The starting design is an antibody Fv that sits against a largely helical surface of its target, an outer membrane lipoprotein BamD-like domain-containing protein from Spirochaetota. All structures and outcomes here come from comparing computer predictions, not from measurement.

Target sequence: MFKKTLFSSFLLLVFFGCSSVNVRPLSELSDPRLIFEEGLKLVSAKEYNMAMDYFNFILTNYSQPENEKYYSWALYETGFCFYMLGDDKQALDHFNLVLGSAKTRGPRNLASLLKDKISRGNGYKNTSYN

Starting design: VH: EVQLVESGGGLVQPGGSLRLSCAASGFNFLLDLIHWVRQAPGKGLEWVGLIILRFGGTIYDPKFQDRATISADNSKNTAYLQMNSLRAEDTAVYYCAREDDLYIDYWGQGTLVTVSS VL: DIQMTQSPSSLSASVGDRVTITCRASRDIKNFLNWYQQKPGKAPKVLIYYADSLAEGVPSRFSGSGSGTDYTLTISSLQPEDFATYYCLQDYYPTDTFGQGTKVEIK

The two are predicted to dock like this:
């Protein structure tokens, strides 16, 4: 009873951490676009660990080349989540994977920009790649 | 139906500024990119820059970086181009264009900016 | 800076001719090469993306090929409506670069 009550309270506190976000569970989703959109709601709510559950589901179940757009975006967003959590090593690893494989413009450009930001601090508007 | 409508063109004095709008409709503004491309009379296409709408990240051709600013208001589905310190060479039709997946697939009709004294 | 050089700058051809336009990048662009058609007074229209993929609604007489730094647009049998200027665009690097254009005139 006590252990179960404490576990339930801990789970409620974790879900209260996401209290302003309403996401559909992964078991109800079979479209990588919809899975990605739910992950983005969690990013906007600053629930980076939960958001990565959605992005990792895309990376595991919806691979390139058939799912190029959402795979590449999920890979970028996973790196972004690590960056926001302060894990620059994992962030850079994911941004390098984006730069090595993504065919969509958005993930490549954002991964490059954040990679540069980690390397140089911040405060730049744009970079040129000659 | 995807639509892009540029506005804000017209006659501008040398040294002045242009401020163009690109009103977008008929697509998801989430992951799309908006490009600005210009074409001087009788000349080829010249890429100015882009904005990644979800994140507000911008990239410019170095030629314009010191005097161009691309922005967006996602609540209005509208992207903007501001350029300062205009010269006669900036006379062009200015297009906005959407990139959705892999390439630019929709273009506005363009808006003419004439820089002349 | 990446440079995109189209060849030729202009050409004249007859209806039914096979037309070939080339685009050379100053660095490897990994097949991130698109082709656009622009008719006078109109906005550009995409023909080919990712070097060789035909965009929706584009006639099958248009095709793309190439890799690395060298890319080609082919019109297998030129039609009167193909009178236009054609542009290549690289979108591999963060900054996009258009070629200077190739004007196709029908004799």
């Amino acid at each position: 009873m006590f252990k179960k009550t404490l576990f339930s309270s801990f789970l409620l506190l974790v879900f209260f951490g996401c209290s302003s976000v309403n996401v559909r569970p992964l078991s109800e989703l079979s479209d990588p676009r919809l899975i990605f959109e739910e992950g983005l709601k969690l990013v906007s709510a600053k629930e980076y660990n939960m958001a990565m559950d959605y992005f990792n589901f895309i990376l595991t179940n919806y691979s390139q080349p058939e799912n190029e757009k959402y795979y590449s975006w999920a890979l970028y967003e996973t790196g972004f989540c690590f960056y926001m959590l302060g894990d620059d090593k994992q962030a850079l690893d994911h941004f390098n994977l984006v730069l090595g494989s993504a065919k969509t413009r958005g993930p490549r450009n954002l991964a490059s920009l954040l990679k540069d930001k980690i390397s140089r601090g911040n405060g730049y508007k744009n970079t040129s790649y000659n | 139906e995807v639509q892009l409508v540029e506005s804000g063109g017209g006659l501008v004095q040398p040294g002045g500024s242009l401020r163009l709008s690109c009103a977008a409709s008929g697509f998801n503004f989430l992951l799309d990119l908006i490009h600005w491309v210009r074409q001087a009379p009788g000349k080829g296409l010249e890429w100015v820059g882009l904005i990644i709408l979800r994140f507000g990240g911008t990239i410019y051709d170095p030629k314009f970086q010191d005097r161009a600013t691309i922005s967006a208001d996602n609540s209005k589905n509208t992207a903007y181009l501001q350029m300062n310190s205009l010269r006669a060479e900036d006379t062009a039709v200015y297009y906005c264009a959407r990139e959705d997946d892999l390439y630019i697939d929709y273009w506005g009709q363009g808006t003419l900016v004439t820089v002349s004294s | 800076d990446i440079q995109m050089t189209q060849s030729p700058s202009s050409l004249s051809a007859s209806v039914g001719d096979r037309v070939t336009i080339t685009c050379r990048a100053s660095r490897d662009i990994k097949n991130f090469l698109n082709w656009y058609q622009q008719k006078p007074g109109k906005a550009p229209k995409v023909l080919i993306y990712y070097a060789d993929s035909l965009a929706e609604g584009v006639p099958s007489r248009f095709s793309g090929s190439g890799s690395g730094t060298d890319y080609t647009l082919t019109i297998s049998s030129l039609q009167p409506e193909d009178f236009a200027t054609y542009y290549c665009l690289q979108d591999y690097y963060p900054t996009d670069t258009f070629g200077q254009g190739t004007k196709v005139e029908i004799k």

Residues are numbered sequentially along each chain, without an antibody numbering scheme. Heavy-chain L31 lies against target F36, K69, Y70 and W73, while heavy-chain I52 and F55 meet target L110. The other part of the site is basic. Target R105 contacts heavy-chain L33 and E99 and forms a salt bridge with light-chain D96, while target K103 and R108 rest against light-chain F32.

## Mutant 1

Problem: What happens when heavy-chain L31F in CDR-H1 is combined with light-chain P94Y in CDR-L3?

Solution: The mutant underperforms the starting design in silico and is dropped. Originally the leucine meets the target's aromatic cluster and the proline touches target Y129. With both enlarged to aromatics, the model cannot place the antibody reliably, so there are no new contacts to interpret, and neither substitution can be singled out.

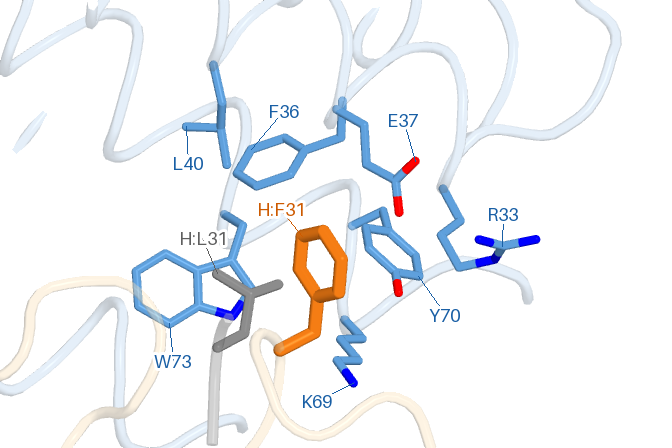
Heavy-chain L31F, with the old side chain gray, the new one orange and target residues including F36, Y70 and W73 blue. Dashes in these pictures mark polar contacts in a single prediction; only those that persist from model to model count as bonds in the text.

## Mutant 2

Problem: How does light-chain P94E fare on its own?

Solution: It is predicted to bind more weakly, and the starting design remains the running best. No trustworthy pose shows what becomes of the contact with target Y129. Proline restricts the backbone, so a flexible, charged glutamate may loosen CDR-L3.

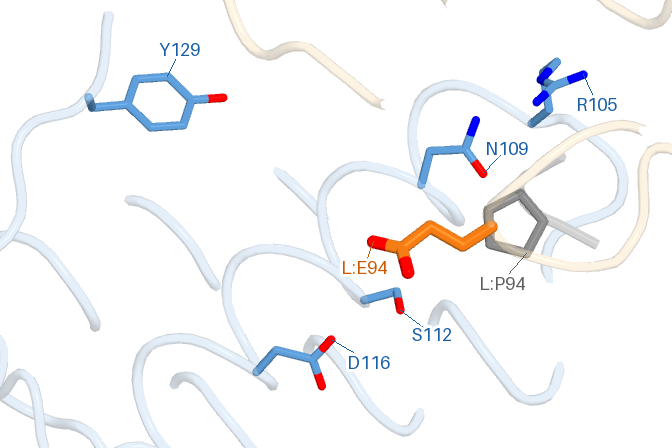
Light-chain P94E, shown with target R105, N109 and Y129.

## Mutant 3

Problem: What follows from heavy-chain D101L in CDR-H3 together with light-chain Y93W in CDR-L3?

Solution: By the model, this mutant is less likely to bind, and it is set aside. The aspartate originally grazes target K69 and T104, and the tyrosine grazes target R105 and Y129. Removing an acid near a lysine could be costly, but the new pose is uncertain and the larger tryptophan may also matter.

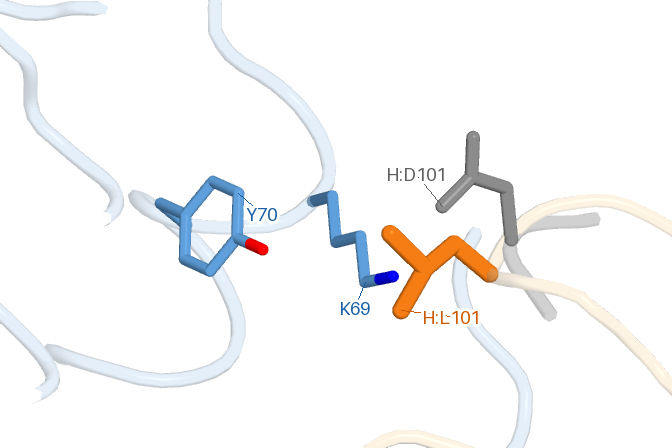
Heavy-chain D101L laid onto the earlier design's pose, with target K69 and Y70.

## Mutant 4

Problem: What does light-chain D91Y do in CDR-L3?

Solution: Predicted binding is about the same, so the aspartate stays. Its backbone hydrogen bond to target R108 gives way to tyrosine packing against target R105. Light-chain Y92 also gains packing with target R108, while heavy-chain L102 leaves target K103. These gains and losses may cancel.

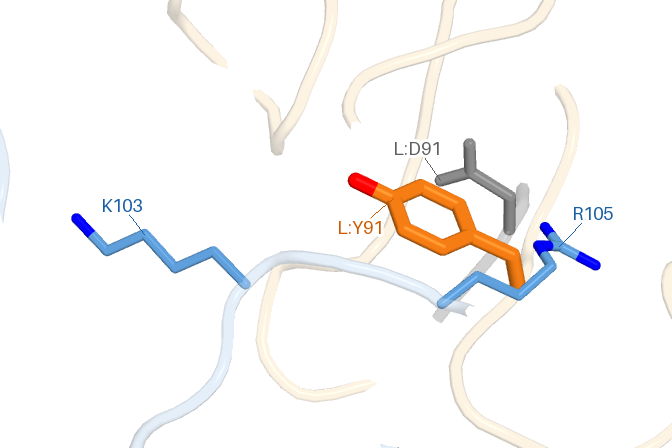
Light-chain D91Y, shown with target K103 and R105.

## Mutant 5

Problem: What is the effect of heavy-chain I59V in CDR-H2 plus light-chain Y93S?

Solution: The pair outperforms the starting design in silico and becomes the running best. The shorter valine gives up isoleucine's contact with target N109. Serine only brushes target R105 and N109, much as tyrosine brushes R105 and Y129. These contacts do not explain the gain or reveal which substitution supplies it.

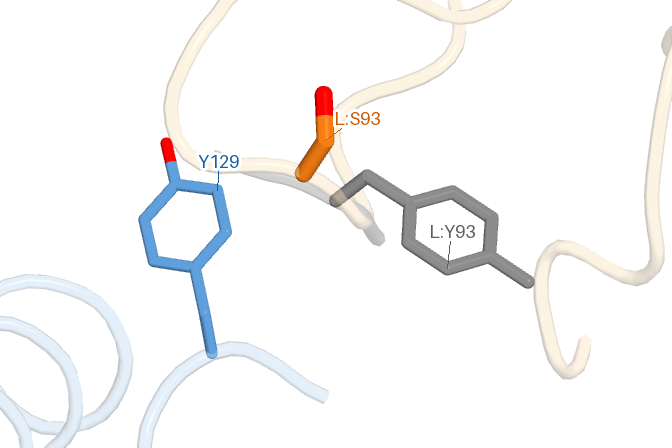
Light-chain Y93S, shown with target Y129.

## Mutant 6

Problem: How does heavy-chain L33I in CDR-H1 compare with the running best?

Solution: The two are roughly level in silico, and leucine is retained. Leucine touches target R105 and G106, whereas isoleucine keeps only R105. Moving the branch point of an equally sized hydrophobic side chain appears to matter little here.

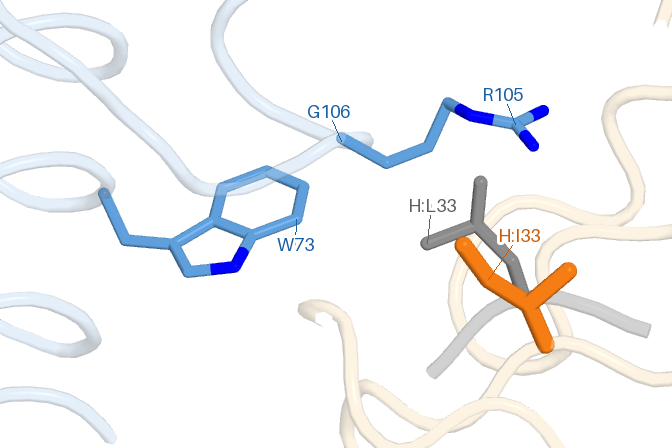
Heavy-chain L33I, shown with target W73, R105 and G106.

## Mutant 7

Problem: What happens when heavy-chain L31F is made alone on the running best?

Solution: This mutant is predicted to bind more tightly and is carried forward. Phenylalanine keeps leucine's target partners, F36, K69, Y70 and W73, and heavy-chain L102 gains contact with target K69. A broad, flat ring plausibly fills this aromatic patch better. Mutant 1's result may therefore reflect light-chain P94Y, although the background also differs.

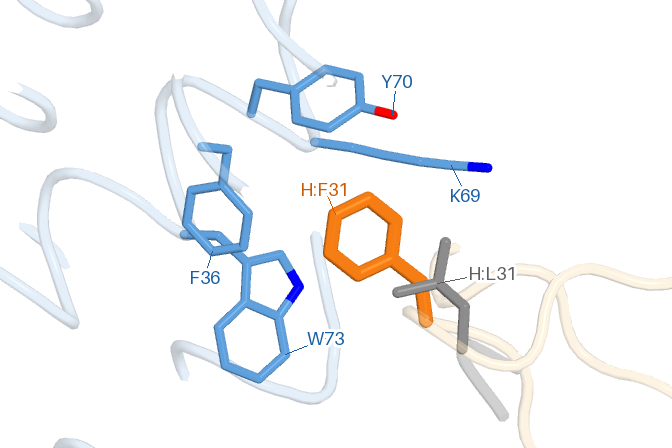
Heavy-chain L31F with target F36, K69, Y70 and W73, the old binder laid onto the new pose.

## Mutant 8

Problem: What comes of the reversal heavy-chain F31L, paired with heavy-chain T58K in CDR-H2?

Solution: Weaker binding is predicted, and neither substitution is kept. Leucine reaches the same target residues as phenylalanine, and position 58 makes no lasting contact in either form. Elsewhere, heavy-chain R54 loses a salt bridge to target E77, heavy-chain D101 a hydrogen bond to the target G106 backbone, and heavy-chain L102 its contact with target K69. This fits a preference for phenylalanine, though the lysine may contribute.

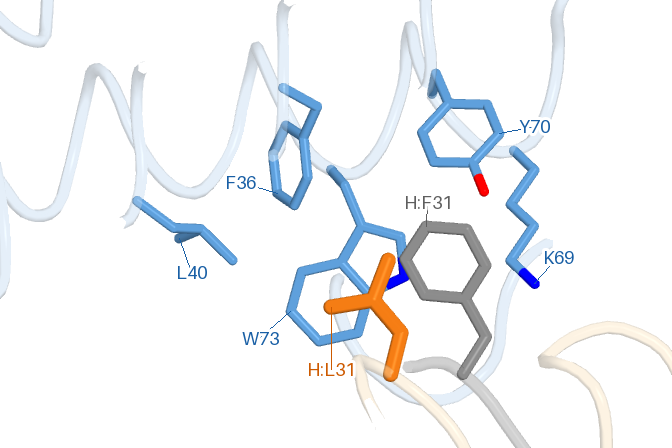
Heavy-chain F31L, shown with target F36, K69, Y70 and W73.

## Mutant 9

Problem: How does the design respond to heavy-chain L30F in CDR-H1 and heavy-chain D101T?

Solution: It underperforms by a wide margin in silico, so the running best stands. The aspartate hydrogen-bonds to target W73 and the backbone of R105 and G106, and rests against T104. Threonine replaces all this with packing against target K69. Position 30 loses its faint contacts with target F36, E37 and L40, and heavy-chain F31 loses target Y70 and W73. The broken polar network is a plausible cause, but L30F could also disturb its neighbour.

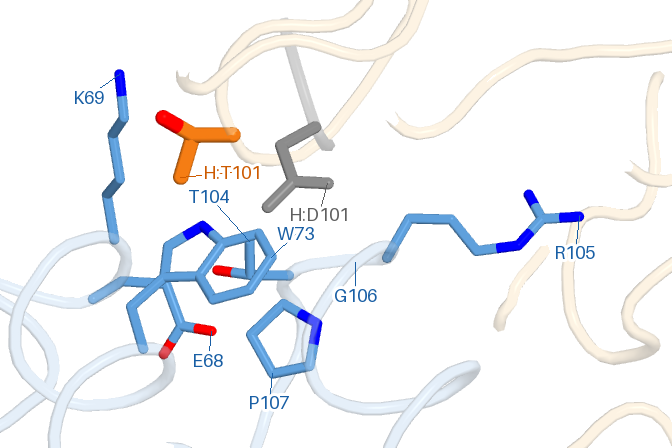
Heavy-chain D101T, shown with target K69, W73, T104, R105 and G106.

## Mutant 10

Problem: What do heavy-chain F31Y and H35Y, both in CDR-H1, do together?

Solution: They make binding less likely, by the model, and are discarded. Tyrosine 31 keeps target F36 and W73 but loses K69 and Y70. Position 35 skims target R105 before and after. That arginine gains backbone hydrogen bonds from light-chain S93 and P94 but loses its salt bridge with heavy-chain E99. The hydroxyl at 31 may fit poorly, or the larger ring at 35 may shift the arginine.

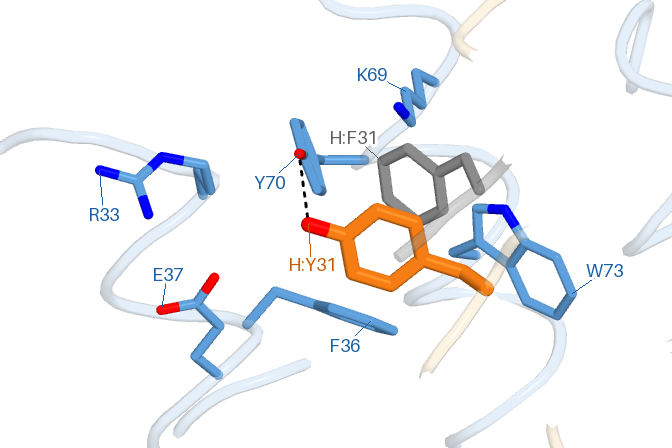
Heavy-chain F31Y, shown with target F36, K69, Y70 and W73.

## Mutant 11

Problem: What results from heavy-chain D101E with light-chain Y92H in CDR-L3?

Solution: The mutant is predicted to bind far more weakly and is not kept. Glutamate preserves the hydrogen bonds to target W73 and R105 but loses the one to G106. It also leans on target K69, which heavy-chain L102 no longer touches. Histidine retains tyrosine's backbone bond to target R108. The longer acid may fit less well, but these modest changes do not fully explain so large a drop, and the histidine may share responsibility.

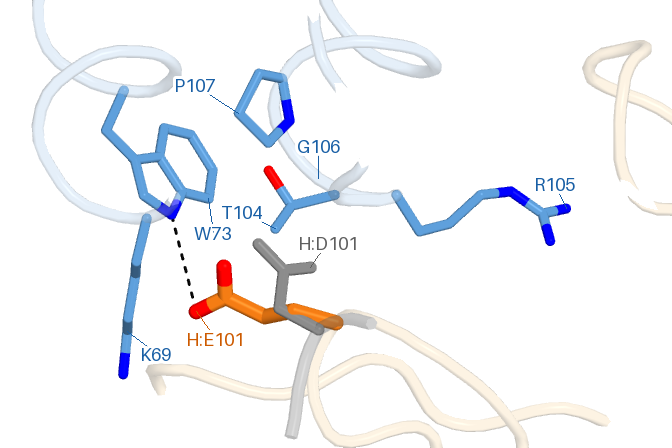
Heavy-chain D101E, shown with target K69, W73, R105 and G106.

## Mutant 12

Problem: What is the effect of heavy-chain G57H in CDR-H2?

Solution: Tighter binding is predicted, making this the running best. Glycine has no stable target contact, whereas histidine reaches target L110. Heavy-chain L30 also gains target F36, while heavy-chain R54 loses its salt bridge to target E77. Adding a side chain probably helps by covering more of the hydrophobic L110.

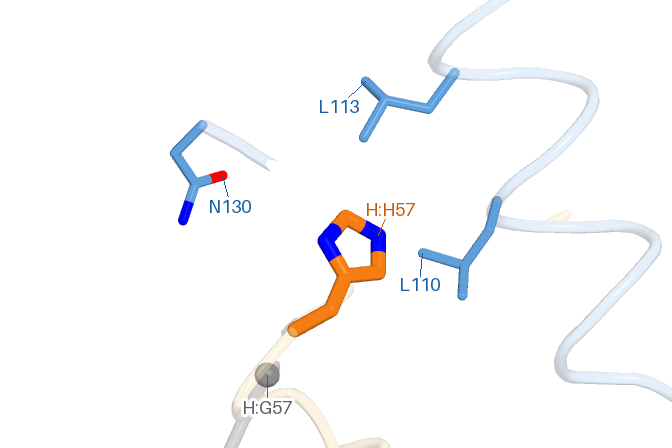
Heavy-chain G57H, shown with target L110, L113 and N130.

## Mutant 13

Problem: How does heavy-chain H57T fare alongside heavy-chain D100E in CDR-H3?

Solution: The combination outperforms the running best in silico, and both substitutions are carried forward. Threonine maintains the contact with target L110. Glutamate keeps aspartate's salt bridge to target K69 and trades a backbone hydrogen bond for packing against that lysine.

Nearby, heavy-chain D101 gains contact with target K69 and a hydrogen bond to T104, while giving up side-chain bonds to W73 and the R105 backbone. Light-chain D91 gains a salt bridge to target R108. Glutamate's extra reach may suit the lysine, but neither substitution is tested alone.

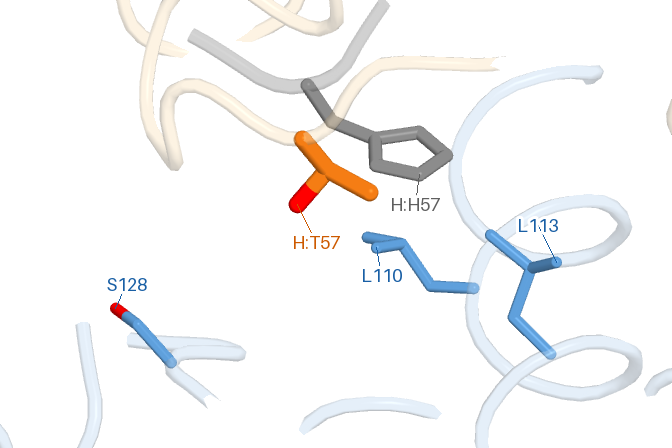
Heavy-chain H57T, shown with target L110, L113 and S128.

## Mutant 14

Problem: What does the charge reversal heavy-chain R54E do in CDR-H2?

Solution: It leaves predicted binding essentially unchanged, and arginine stays. Arginine lies against target L40, which glutamate hardly reaches. New contacts may compensate, since heavy-chain F55 picks up target L40, and heavy-chain N28 and L30 meet target R33.

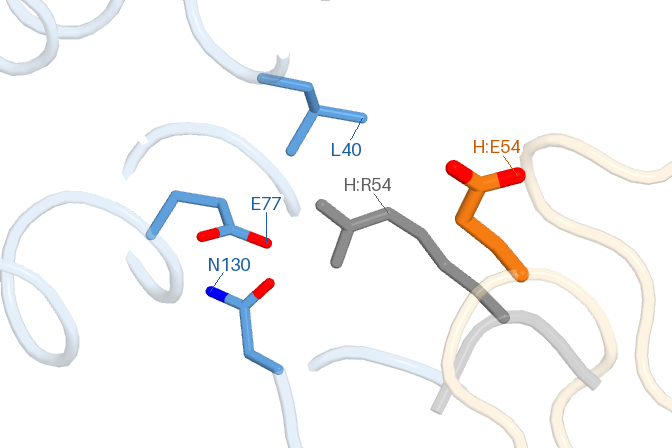
Heavy-chain R54E, shown with target L40, E77 and N130.

## Mutant 15

Problem: What happens with light-chain P94A?

Solution: The model finds it less likely to bind, so proline is retained. Alanine keeps the backbone hydrogen bond to target R105 and adds one to N109, but loses proline's packing against target L113. Together with P94E, this suggests that the ring matters for its nonpolar surface, its hold on the loop, or both.

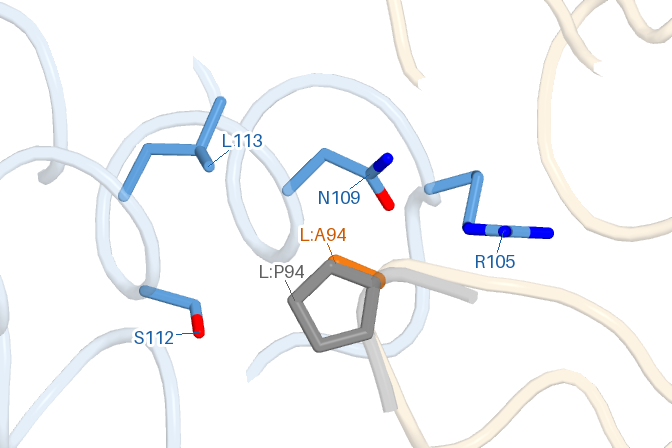
Light-chain P94A, shown with target R105, N109 and L113.

## Mutant 16

Problem: How does heavy-chain L33Y compare with the running best?

Solution: It underperforms severely in silico and is dropped. Leucine now only brushes target R105, G106 and N109. Tyrosine presses against target W73, R105 and G106 and hydrogen-bonds to the G106 backbone. However, heavy-chain F31 loses target W73, heavy-chain E100 loses its packing against target K69, and light-chain D91 loses its salt bridge to target R108. Since isoleucine is tolerated, the larger ring probably makes its contacts by displacing more useful ones.

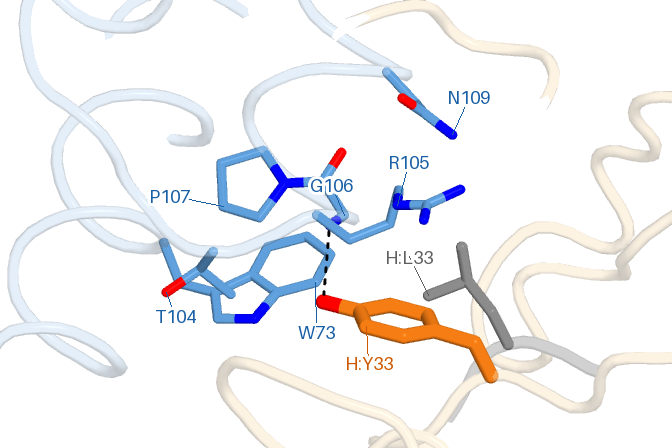
Heavy-chain L33Y, shown with target W73, R105, G106 and N109.

## What the predictions favor

The overall best is mutant 13, predicted to bind far more tightly than the starting design, with a confidently modelled interface. It carries heavy-chain L31F, G57T, I59V and D100E, plus light-chain Y93S.

Final design: VH: EVQLVESGGGLVQPGGSLRLSCAASGFNFLFDLIHWVRQAPGKGLEWVGLIILRFGTTVYDPKFQDRATISADNSKNTAYLQMNSLRAEDTAVYYCAREEDLYIDYWGQGTLVTVSS VL: DIQMTQSPSSLSASVGDRVTITCRASRDIKNFLNWYQQKPGKAPKVLIYYADSLAEGVPSRFSGSGSGTDYTLTISSLQPEDFATYYCLQDYSPTDTFGQGTKVEIK

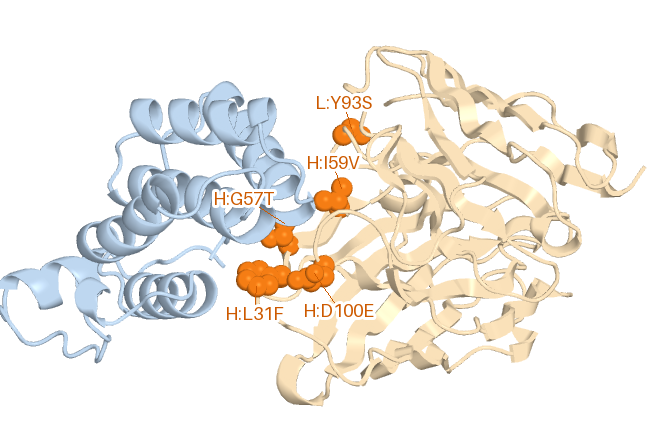
The final complex, with the target pale blue, the binder pale orange and side chains that differ from the start as orange spheres.

On the target's hydrophobic surface, the predictions favor phenylalanine at heavy-chain 31, set among target F36, K69, Y70 and W73. They also favor a side chain such as histidine or threonine at heavy-chain 57, joining heavy-chain I52 and F55 around target L110, and proline at light-chain 94 against target L113.

For the target's basic residues, the favored design supplies acids: heavy-chain E100 for K69, heavy-chain E99 and light-chain D96 for R105, and light-chain D91 for R108. Aspartate is the safest choice at heavy-chain 101, beside target T104 and R105. Every mutant replacing it underperforms in silico, although each carries a second substitution.

The predictions argue against a bulky tyrosine at heavy-chain 33, against replacing light-chain P94 and, less certainly, against tyrosine at heavy-chain 31. Heavy-chain 54 and light-chain 91 appear more tolerant. A new contact is best judged together with what it costs elsewhere in the modelled interface.